# Reading a heavy/light antibody interface on a small bacterial DUF2442 protein

The surface in question is a patch of β-strands, the loop joining two of them, the start of the target's chain, and parts of its helix and C-terminal tail. The heavy chain covers most of the strands. The light chain sits over the loop and the chain start. The target is a DUF2442 domain-containing protein from bacteria, and the binder is an antibody Fv, meaning the paired variable domains of heavy and light.

Target sequence: MNPRVKAVKPNPDYTITLVFTNGEVKRFDVKPYLHVGIFRQLKDKSIFNSVKPFLGSVQWEHGQDFCPDTLYMDSVPEAA

Starting binder, heavy and light: VH: EVQLQQSGAEIVRSGASVKLSCAASGFPVTRMIVHWVKQRPEQGLEWIGWIFSLFDVTAYAPKFQGKATMTADTSSNTAYLQLSRLTSEDTAVYFCNGRAVFVKGPLKTYWGQGTTLTVSS VL: DVLMTQTPLSLPVSLGDQASISCRSSQSFLEFNPYNLLEWYLQKPGQSPKLLIYKISNRYSGVPDRFSGSGSGTDFTLKISRVEAEDLGVYYCFQAVQLPNTFGGGTKLEIK

Predicted structure:
Amino acid sequence: MNPRVKAVKPNPDYTITLVFTNGEVKRFDVKPYLHVGIFRQLKDKSIFNSVKPFLGSVQWEHGQDFCPDTLYMDSVPEAA
Amino acid sequence: EVQLQQSGAEIVRSGASVKLSCAASGFPVTRMIVHWVKQRPEQGLEWIGWIFSLFDVTAYAPKFQGKATMTADTSSNTAYLQLSRLTSEDTAVYFCNGRAVFVKGPLKTYWGQGTTLTVSS
Amino acid sequence: DVLMTQTPLSLPVSLGDQASISCRSSQSFLEFNPYNLLEWYLQKPGQSPKLLIYKISNRYSGVPDRFSGSGSGTDFTLKISRVEAEDLGVYYCFQAVQLPNTFGGGTKLEIK
């Protein structure tokens, strides 16, 4: 089981910075999803900035979320 | 060069509280994950928890929940470990360890020199 | 909690010997590939612990290549190919794979 999200902060460039339960800090790029289904709402910065930890992943205020394994495997170490 | 300088030895009465410090130089404490580690006399290492103050996030070992409080102060670039309701079981050396984040390359970690706490009855 | 059991508790050696220290976890880490945060530390008397190996097998900066780490699942090993006087002290394994993070009980490497 991959590490789970413990904290998240949104960035201005439509990436999110994640702190995982094992202490890793990684960045996940949301931009590829901004034209897909309910994720289109995240283009609104007020909605994008609503992201918070939820059930080992993240969730935005309108219910957008990701599989926890996707967040861990597809994010990159911060500063890469 | 990055250094972690811990506060000096403390002798504190049973039942009181103490706040130990771990001052960083050469790198922002907000960009470190700071671990705290306890070592009782003639015993092994115990993990207390970690703090990542940029995100206001902590993790504690269950044994230390309610006993230990980790904080950091950006203006002094210092991490703190507060221990409450001290007993003889709290007599130990306490170490801080900082792990740099937001830097390229291999892992970089730094240890403080340790602070000896003695709890008197 | 993940219990990390080290063996032996004490390992007497002669200088130049090979040494092998075992760390066994109470739960398997196979599910956490590729980011198993399993580390080895050396603590000399009166000093802070020093990182030797991180992520099971990566040597930390400045650590001699006579130190190697290996393992998977529940079984992890630190090997020292030729022990030098500077290697004496207490070795600890540490897991940061699950909360709470935990240390092994330690293995004292000492001269016969």

Structures and outcomes here are all computed, not measured, so any binding effect below is a forecast that may turn out wrong. Residues are numbered straight along each chain.

In the starting design, heavy F55 lies along target A7, V8, K9, T17 and V19, while heavy W50 and F52 cover K6, V19, G23 and V25. Heavy V101 and F102 reach V25 and E78. On the light side, F32 meets M1, Y35 meets Y72, L37 meets N22, and L99 meets K6 and T21. Each design below changes two residues of the working design, which is the best one so far by prediction.

## The strand face and the light-chain loops

The first design combines heavy F55Y in CDR-H2 with light V97I in CDR-L3. What F55Y and V97I do together, basically, is boost predicted binding. Y55 stays on A7, K9, T17 and V19 but gives up V8. I97 adds a light touch on P3 to the one V97 already had on N22. Nearby, heavy W50 gains a side-chain hydrogen bond to the backbone of T21. A likely reason is that both changes keep a side chain of similar character, and so preserve the greasy contacts. The pair becomes the working design.

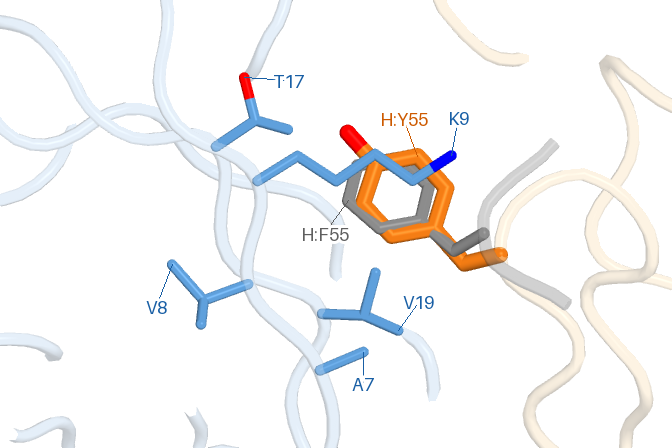
Close-up of heavy F55Y, with the old side chain in gray, the new one in orange, and target residues A7, V8, K9, T17 and V19 in blue. In every panel, a dashed line is a polar contact in that particular model; some don't hold up in repeat predictions, and the text doesn't count them.

Next come two light-chain changes, L37S in CDR-L1 and N101L in CDR-L3. The interaction made by the L37S and N101L variant is predicted to gain a lot of strength over the working design. L37 was packed on E24, and S37 only grazes E24 and N22. N101 used its side chain to hydrogen-bond the backbone of N22, whereas L101 packs against N22 instead. Perhaps a small polar residue is simply more at ease than leucine beside a charged glutamate, but nothing separates the two contributions. Both changes are carried forward.

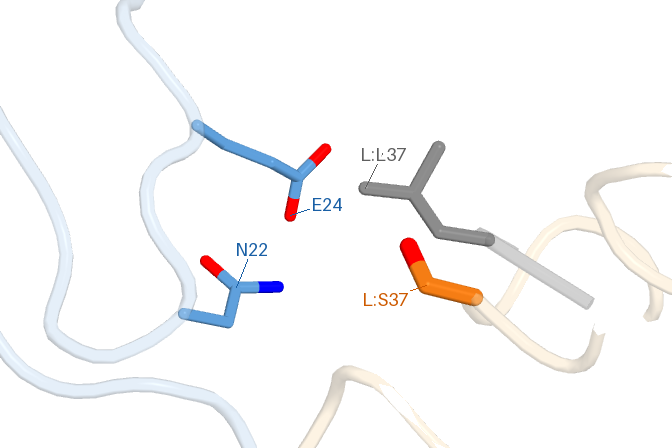
Close-up of light L37S with target residues N22 and E24.

## The middle of CDR-H2 and the target's tail

Now take two heavy CDR-H2 changes, W50L and V57L. For this binder, W50L plus V57L is predicted to hinder binding badly, so the working design stays. W50 is its busiest residue: it packs on K6, V19, T21, N22 and G23, and its side chain hydrogen-bonds the backbone of T21. V57 packs on K6 and A7. The model can't place the variant with any confidence, so its new contacts are unknown. Leucine has neither tryptophan's broad ring nor its ability to hydrogen-bond, which probably matters here.

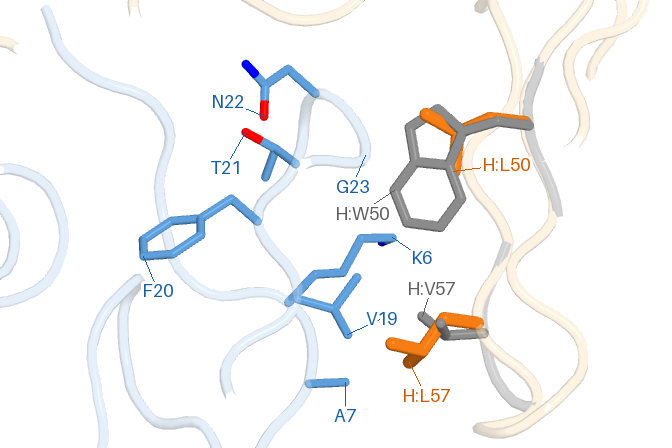
Close-up of heavy W50L and V57L, laid onto the earlier design's pose, with target residues K6, A7, V19, F20, T21, N22 and G23.

Two CDR-H3 changes follow, V103A and K104I, both on the heavy chain. Binding strength for the V103A and K104I variant seems far lower than for the working design, going by the prediction, and neither change is kept. In the working design these residues are peripheral: V103 brushes E78, A79 and A80, and K104 brushes A79. Contacts that slight don't account for so large a drop, and the variant has no reliable modelled pose to consult.

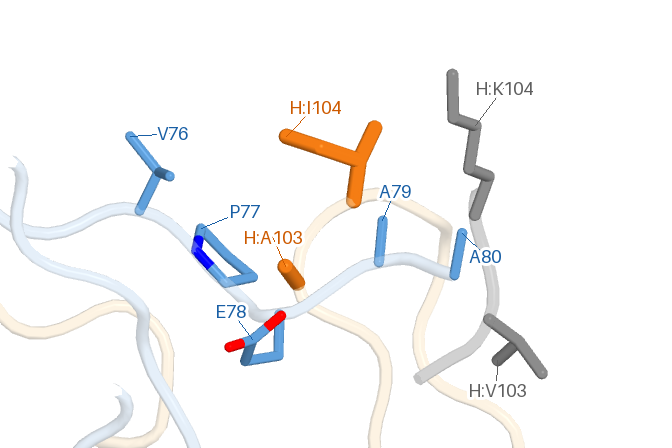
Close-up of heavy K104I and V103A, laid onto the earlier design's pose, with target residues V76, P77, E78, A79 and A80.

K104 changes again in the next design, this time to leucine, alongside T58S in heavy CDR-H2. Swapping in T58S and K104L will, on the prediction, leave the binder a weaker binder of the target, and the working design stands. The contacts don't show why. S58 goes from a faint touch on K6 to a backbone hydrogen bond with it, which looks like a gain if anything. L104 grazes A79 much as K104 did.

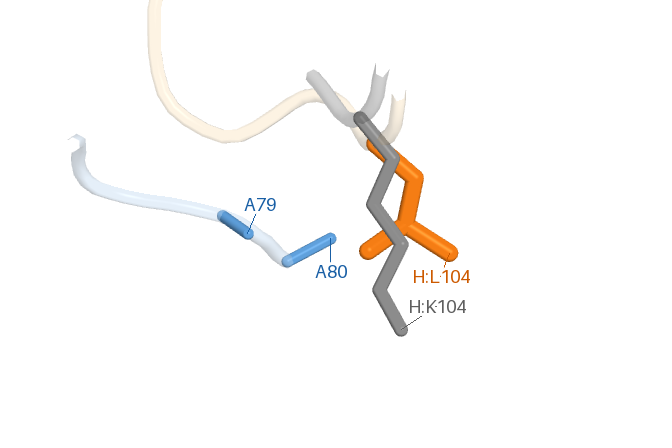
Close-up of heavy K104L with target residues A79 and A80.

## The chain start and the center of the heavy-chain contact

This design pairs heavy R31L in CDR-H1 with light I97A in CDR-L3. If R31L and I97A were made, binding of this binder to the target would probably be compromised, so neither is adopted. Position 31 has no steady contact with the target before or after. I97, though, packs on P3, and A97 only skims M1, N2 and P3. The smaller alanine probably leaves less greasy surface against the proline, although R31L can't be ruled out as a contributor.

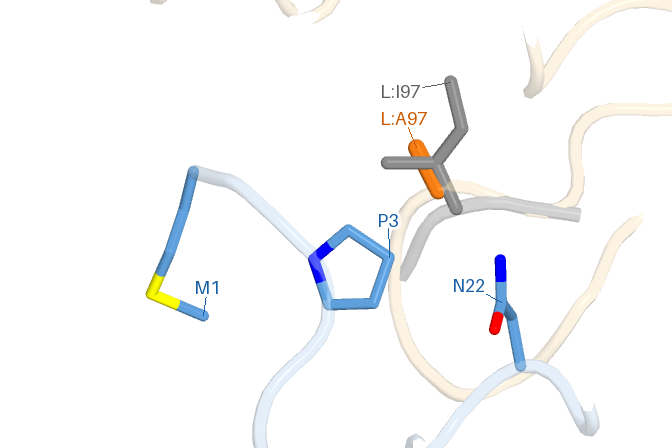
Close-up of light I97A with target residues M1, P3 and N22.

Light position 97 comes up again as I97M, together with heavy W50Q. What W50Q and I97M do, basically, is reduce predicted binding by a wide margin, and the working design is unchanged. Glutamine can still hydrogen-bond, but it has no aromatic ring to spread over K6, V19, T21, N22 and G23. That loss is a plausible cause. I97M may add to the damage, and with no trustworthy pose for the variant, the two can't be told apart.

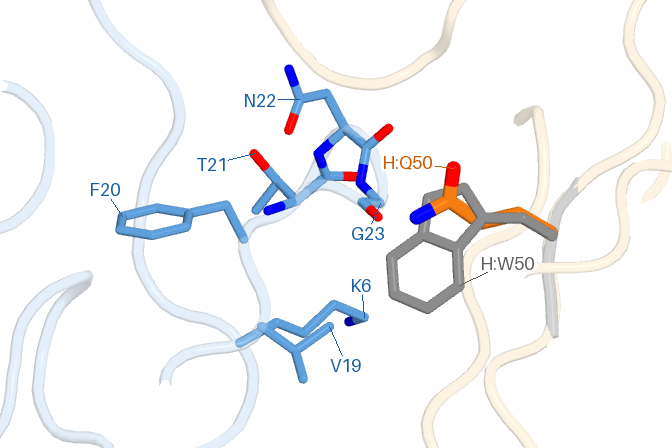
Close-up of heavy W50Q, laid onto the earlier design's pose, with target residues K6, V19, F20, T21, N22 and G23.

Next are I33V in heavy CDR-H1 and V57F in heavy CDR-H2. The interaction made by the I33V and V57F variant is predicted to lose strength against the working design, which therefore remains in place. I33 packs on G23 and V25, and the shorter V33 keeps only G23. V57 packs on K6 and A7, and F57 keeps only A7. Heavy Y55 also loses its contact with T17. The likeliest reading is that these sizes fit less well, one side chain being smaller and the other bulkier.

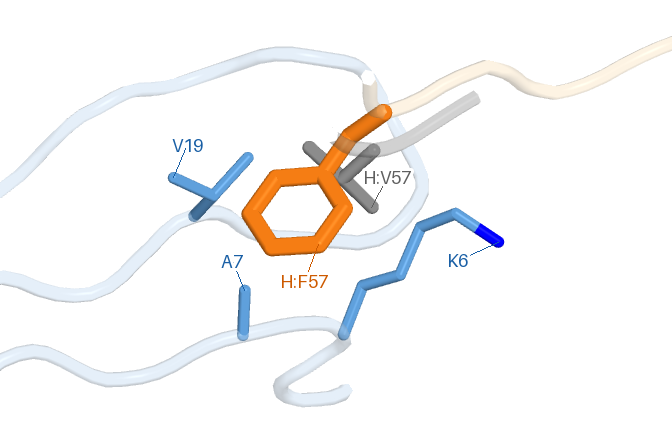
Close-up of heavy V57F with target residues K6, A7 and V19.

## The tip of CDR-H2, CDR-H3 and the light-chain edge

Two neighbors in heavy CDR-H2 change here, L54F and Y55R. For this binder, L54F with Y55R is predicted to hinder binding severely, and the working design holds. L54 gives a backbone hydrogen bond to K9, and F54 has no steady contact at all. Y55 packs on K9, T17 and V19, while R55 trades that for a side-chain hydrogen bond to the backbone of V8. Putting a positive arginine where an aromatic ring lay near a positive lysine is probably unfavorable.

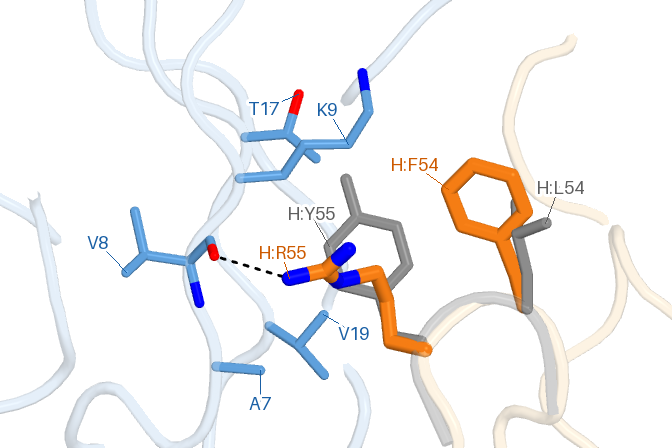
Close-up of heavy Y55R and L54F with target residues A7, V8, K9, T17 and V19.

The next design joins V101W in heavy CDR-H3 to Q98M in light CDR-L3. Binding strength for the V101W and Q98M variant seems far lower than for the working design, again as a prediction, so both are dropped. V101 packs on V25, and Q98 just grazes M1. Tryptophan is much larger than valine and may not fit in the same space. That is a guess, since the model commits to no pose for this variant.

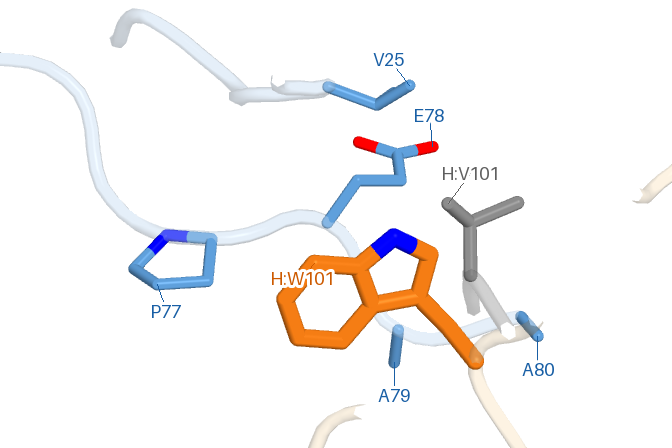
Close-up of heavy V101W with target residues V25, P77, E78, A79 and A80.

Two adjacent light CDR-L3 residues come next, as A96S and I97V. Swapping in A96S and I97V will leave the binder an equally good binder of the target, or about equal, by prediction. With no clear gain, the working design is kept as it was. S96 keeps the backbone hydrogen bond to N22 that A96 makes, and V97 still packs on P3 as I97 does. Both are small steps in size, which fits the flat result.

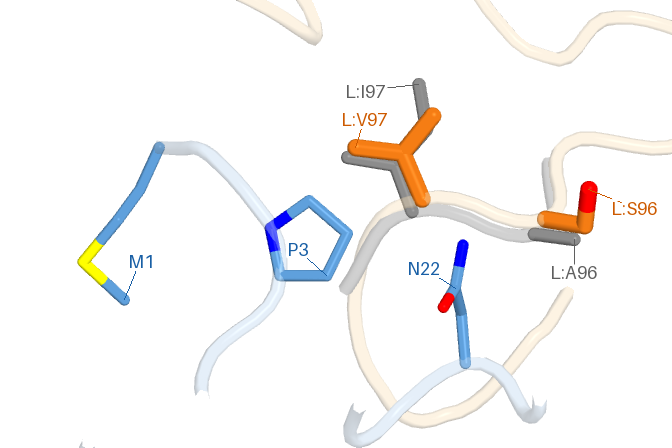
Close-up of light I97V and A96S with target residues M1, P3 and N22.

Heavy W50 returns as W50S, paired with F29S in light CDR-L1. If W50S and F29S were made, binding of this binder to the target would probably be heavily compromised, and neither goes forward. F29 has no steady target contact to lose. W50 has a great deal, and serine is far too small to cover the same five residues, so the likelier culprit is W50S. The variant's own pose is unresolved.

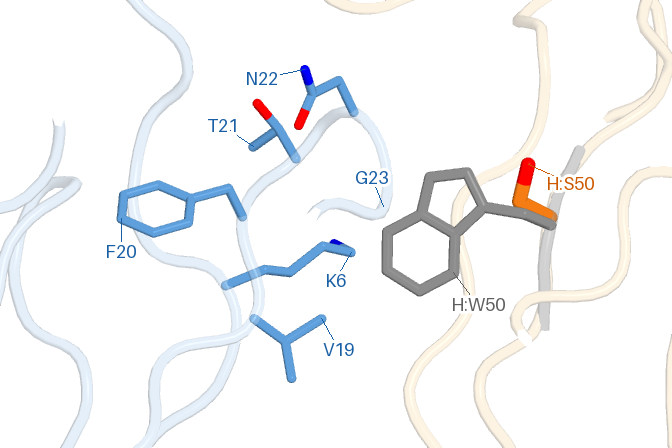
Close-up of heavy W50S, laid onto the earlier design's pose, with target residues K6, V19, F20, T21, N22 and G23.

Then come I33S in heavy CDR-H1 and K104V in heavy CDR-H3. What I33S and K104V do, basically, is sharply reduce predicted binding, so the working design is retained. I33 packs on G23 and V25, and a small polar serine is a poor replacement next to a valine. K104 only brushes A79. The model offers no dependable placement for either new residue, so the split between them stays open.

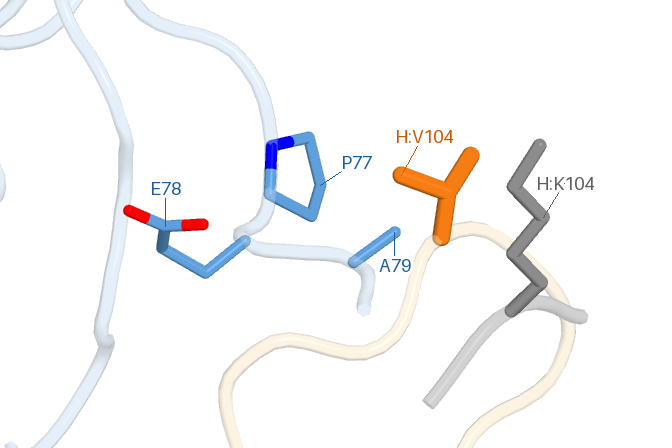
Close-up of heavy K104V, laid onto the earlier design's pose, with target residues P77, E78 and A79.

## The strand face again, with both chains

This design has Y55F and T58D, both in heavy CDR-H2. The interaction made by the Y55F and T58D variant is predicted to gain strength over the working design, and it takes over that role. F55, the starting residue restored, packs on K9, T17 and V19 just as Y55 did. D58 forms a backbone hydrogen bond to K6, where T58 barely made contact. A negative aspartate near a positive lysine is plausibly helpful too. Heavy F102 does lose its packing on V25, evidently at no net cost in the prediction.

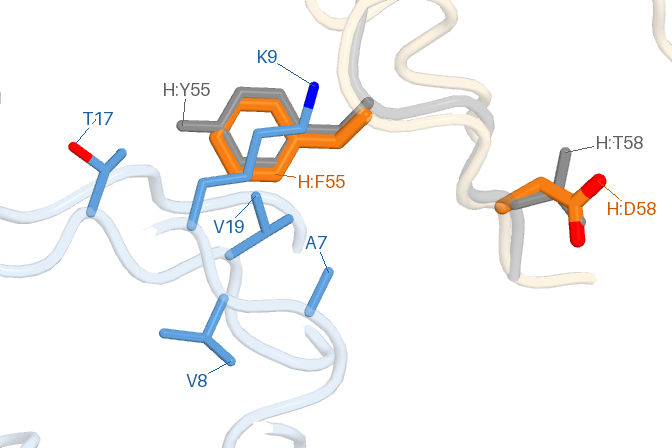
Close-up of heavy Y55F and T58D with target residues A7, V8, K9, T17 and V19.

The following design combines heavy L54T in CDR-H2 with light L99F in CDR-L3. For this binder, L54T plus L99F is predicted to hinder binding, and the working design stays. The contacts give no explanation. T54 keeps the backbone hydrogen bond to K9, and F99 still packs on T21. There are even additions: heavy F102 packs on V25 again, and light Y35 reaches K26 and the backbone of S75.

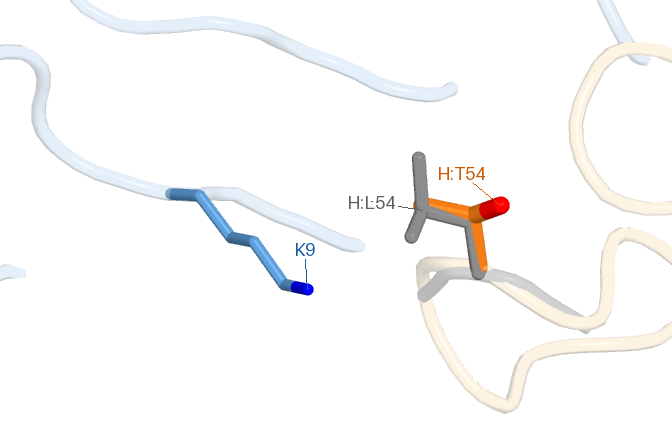
Close-up of heavy L54T with target residue K9.

Heavy F55I comes next, along with K55V in light CDR-L2. Binding strength for the heavy F55I and light K55V variant seems far lower than for the working design, on the model's account, so neither is taken up. Heavy F55 packs on K9, T17 and V19, while I55 only brushes A7 and V19. Light K55 forms a salt bridge with E24, and V55, having no charge, can't. Heavy L54 loses its backbone hydrogen bond to K9 as well. Both changes cost contacts, so the blame can't be divided.

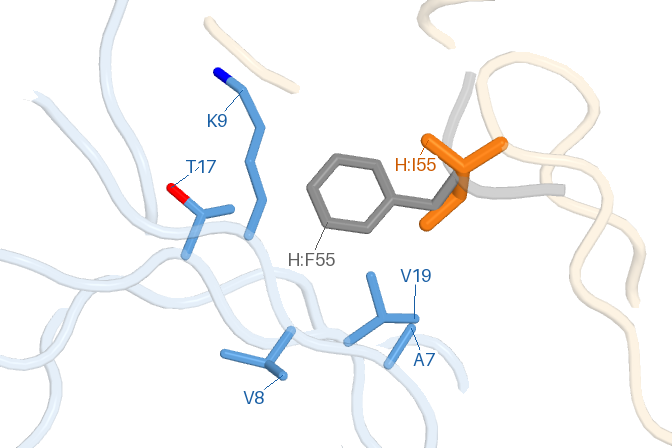
Close-up of heavy F55I with target residues A7, V8, K9, T17 and V19.

W50S appears once more, now with V103Y in heavy CDR-H3. Swapping in W50S and V103Y will, by prediction, leave the binder a much weaker binder of the target, and the working design is untouched. The serine again gives up tryptophan's wide contact and its hydrogen bond to T21, which is the probable cause. V103 has only faint contacts with E78, A79 and A80, and there is no firm pose to show what Y103 does.

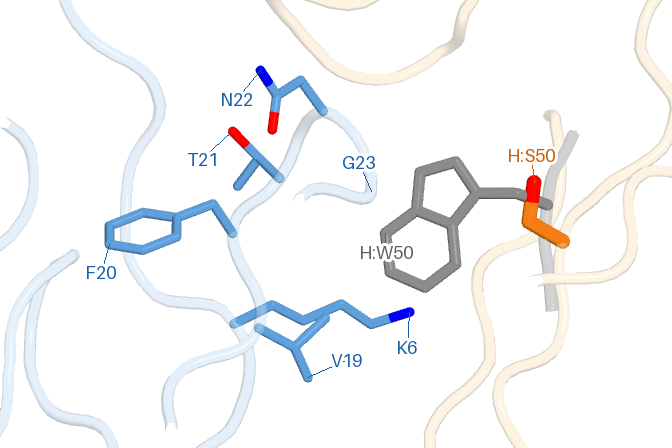
Close-up of heavy W50S with target residues K6, V19, F20, T21, N22 and G23.

Another pair in heavy CDR-H2 is F52V and A59K. If F52V and A59K were made, binding of this binder to the target would probably be badly compromised, so the working design is kept. F52 packs on V19 and V25, and valine offers much less surface to cover both. A59 sits lightly against K6 and T21, where a lysine would bring a second positive charge close to K6. Either could be to blame, and the variant's pose is too uncertain to say.

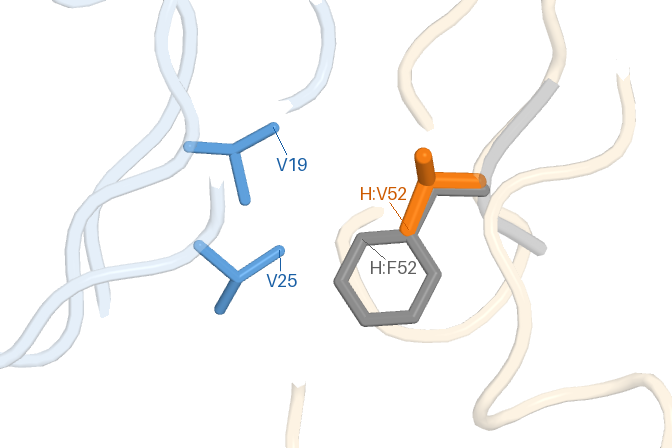
Close-up of heavy F52V, laid onto the earlier design's pose, with target residues V19 and V25.

The overall best is therefore the design that brought in heavy Y55F and T58D. It differs from the start by heavy T58D and light L37S, V97I and N101L, and it is predicted to bind far more strongly than the start.

Final binder, heavy and light: VH: EVQLQQSGAEIVRSGASVKLSCAASGFPVTRMIVHWVKQRPEQGLEWIGWIFSLFDVDAYAPKFQGKATMTADTSSNTAYLQLSRLTSEDTAVYFCNGRAVFVKGPLKTYWGQGTTLTVSS VL: DVLMTQTPLSLPVSLGDQASISCRSSQSFLEFNPYNSLEWYLQKPGQSPKLLIYKISNRYSGVPDRFSGSGSGTDFTLKISRVEAEDLGVYYCFQAIQLPLTFGGGTKLEIK

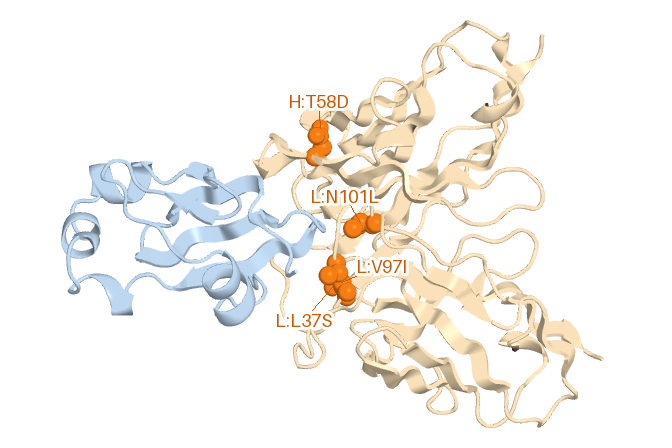
The whole final complex, target in pale blue and binder in pale orange, with side chains that differ from the start shown as orange spheres.

## What this target wants from a binder

The predictions favor a broad, greasy heavy-chain surface over the strands. Heavy W50 is the clearest case. Leucine, glutamine and serine all come out far worse there, always with a partner change, so keep the tryptophan. Heavy 55 wants an aromatic ring over K9, T17 and V19. Phenylalanine and tyrosine both appear in improved designs, while arginine and isoleucine appear in much poorer ones. Heavy F52 and V101 look worth keeping for V19 and V25, though each was tested only once and in company.

Heavy I33 suits G23 and V25 better than valine or serine seem to, and V57 is best left alone, since leucine and phenylalanine both sit in weaker designs. At heavy 58, beside K6, aspartate is favored, with the credit shared with Y55F. Heavy K104 touches little, yet isoleucine, leucine and valine all coincide with losses. Keep it, without claiming to know why.

On the light chain, position 97 accepts valine or isoleucine against P3. Alanine looks too small, and methionine is unproven. Serine at 37 and leucine at 101 arrived together in a large predicted gain, so keep them as a pair. Light K55 is worth holding for its salt bridge with E24.

Above all, avoid shrinking the large heavy-chain aromatics, and avoid placing new positive charge near K6 or K9.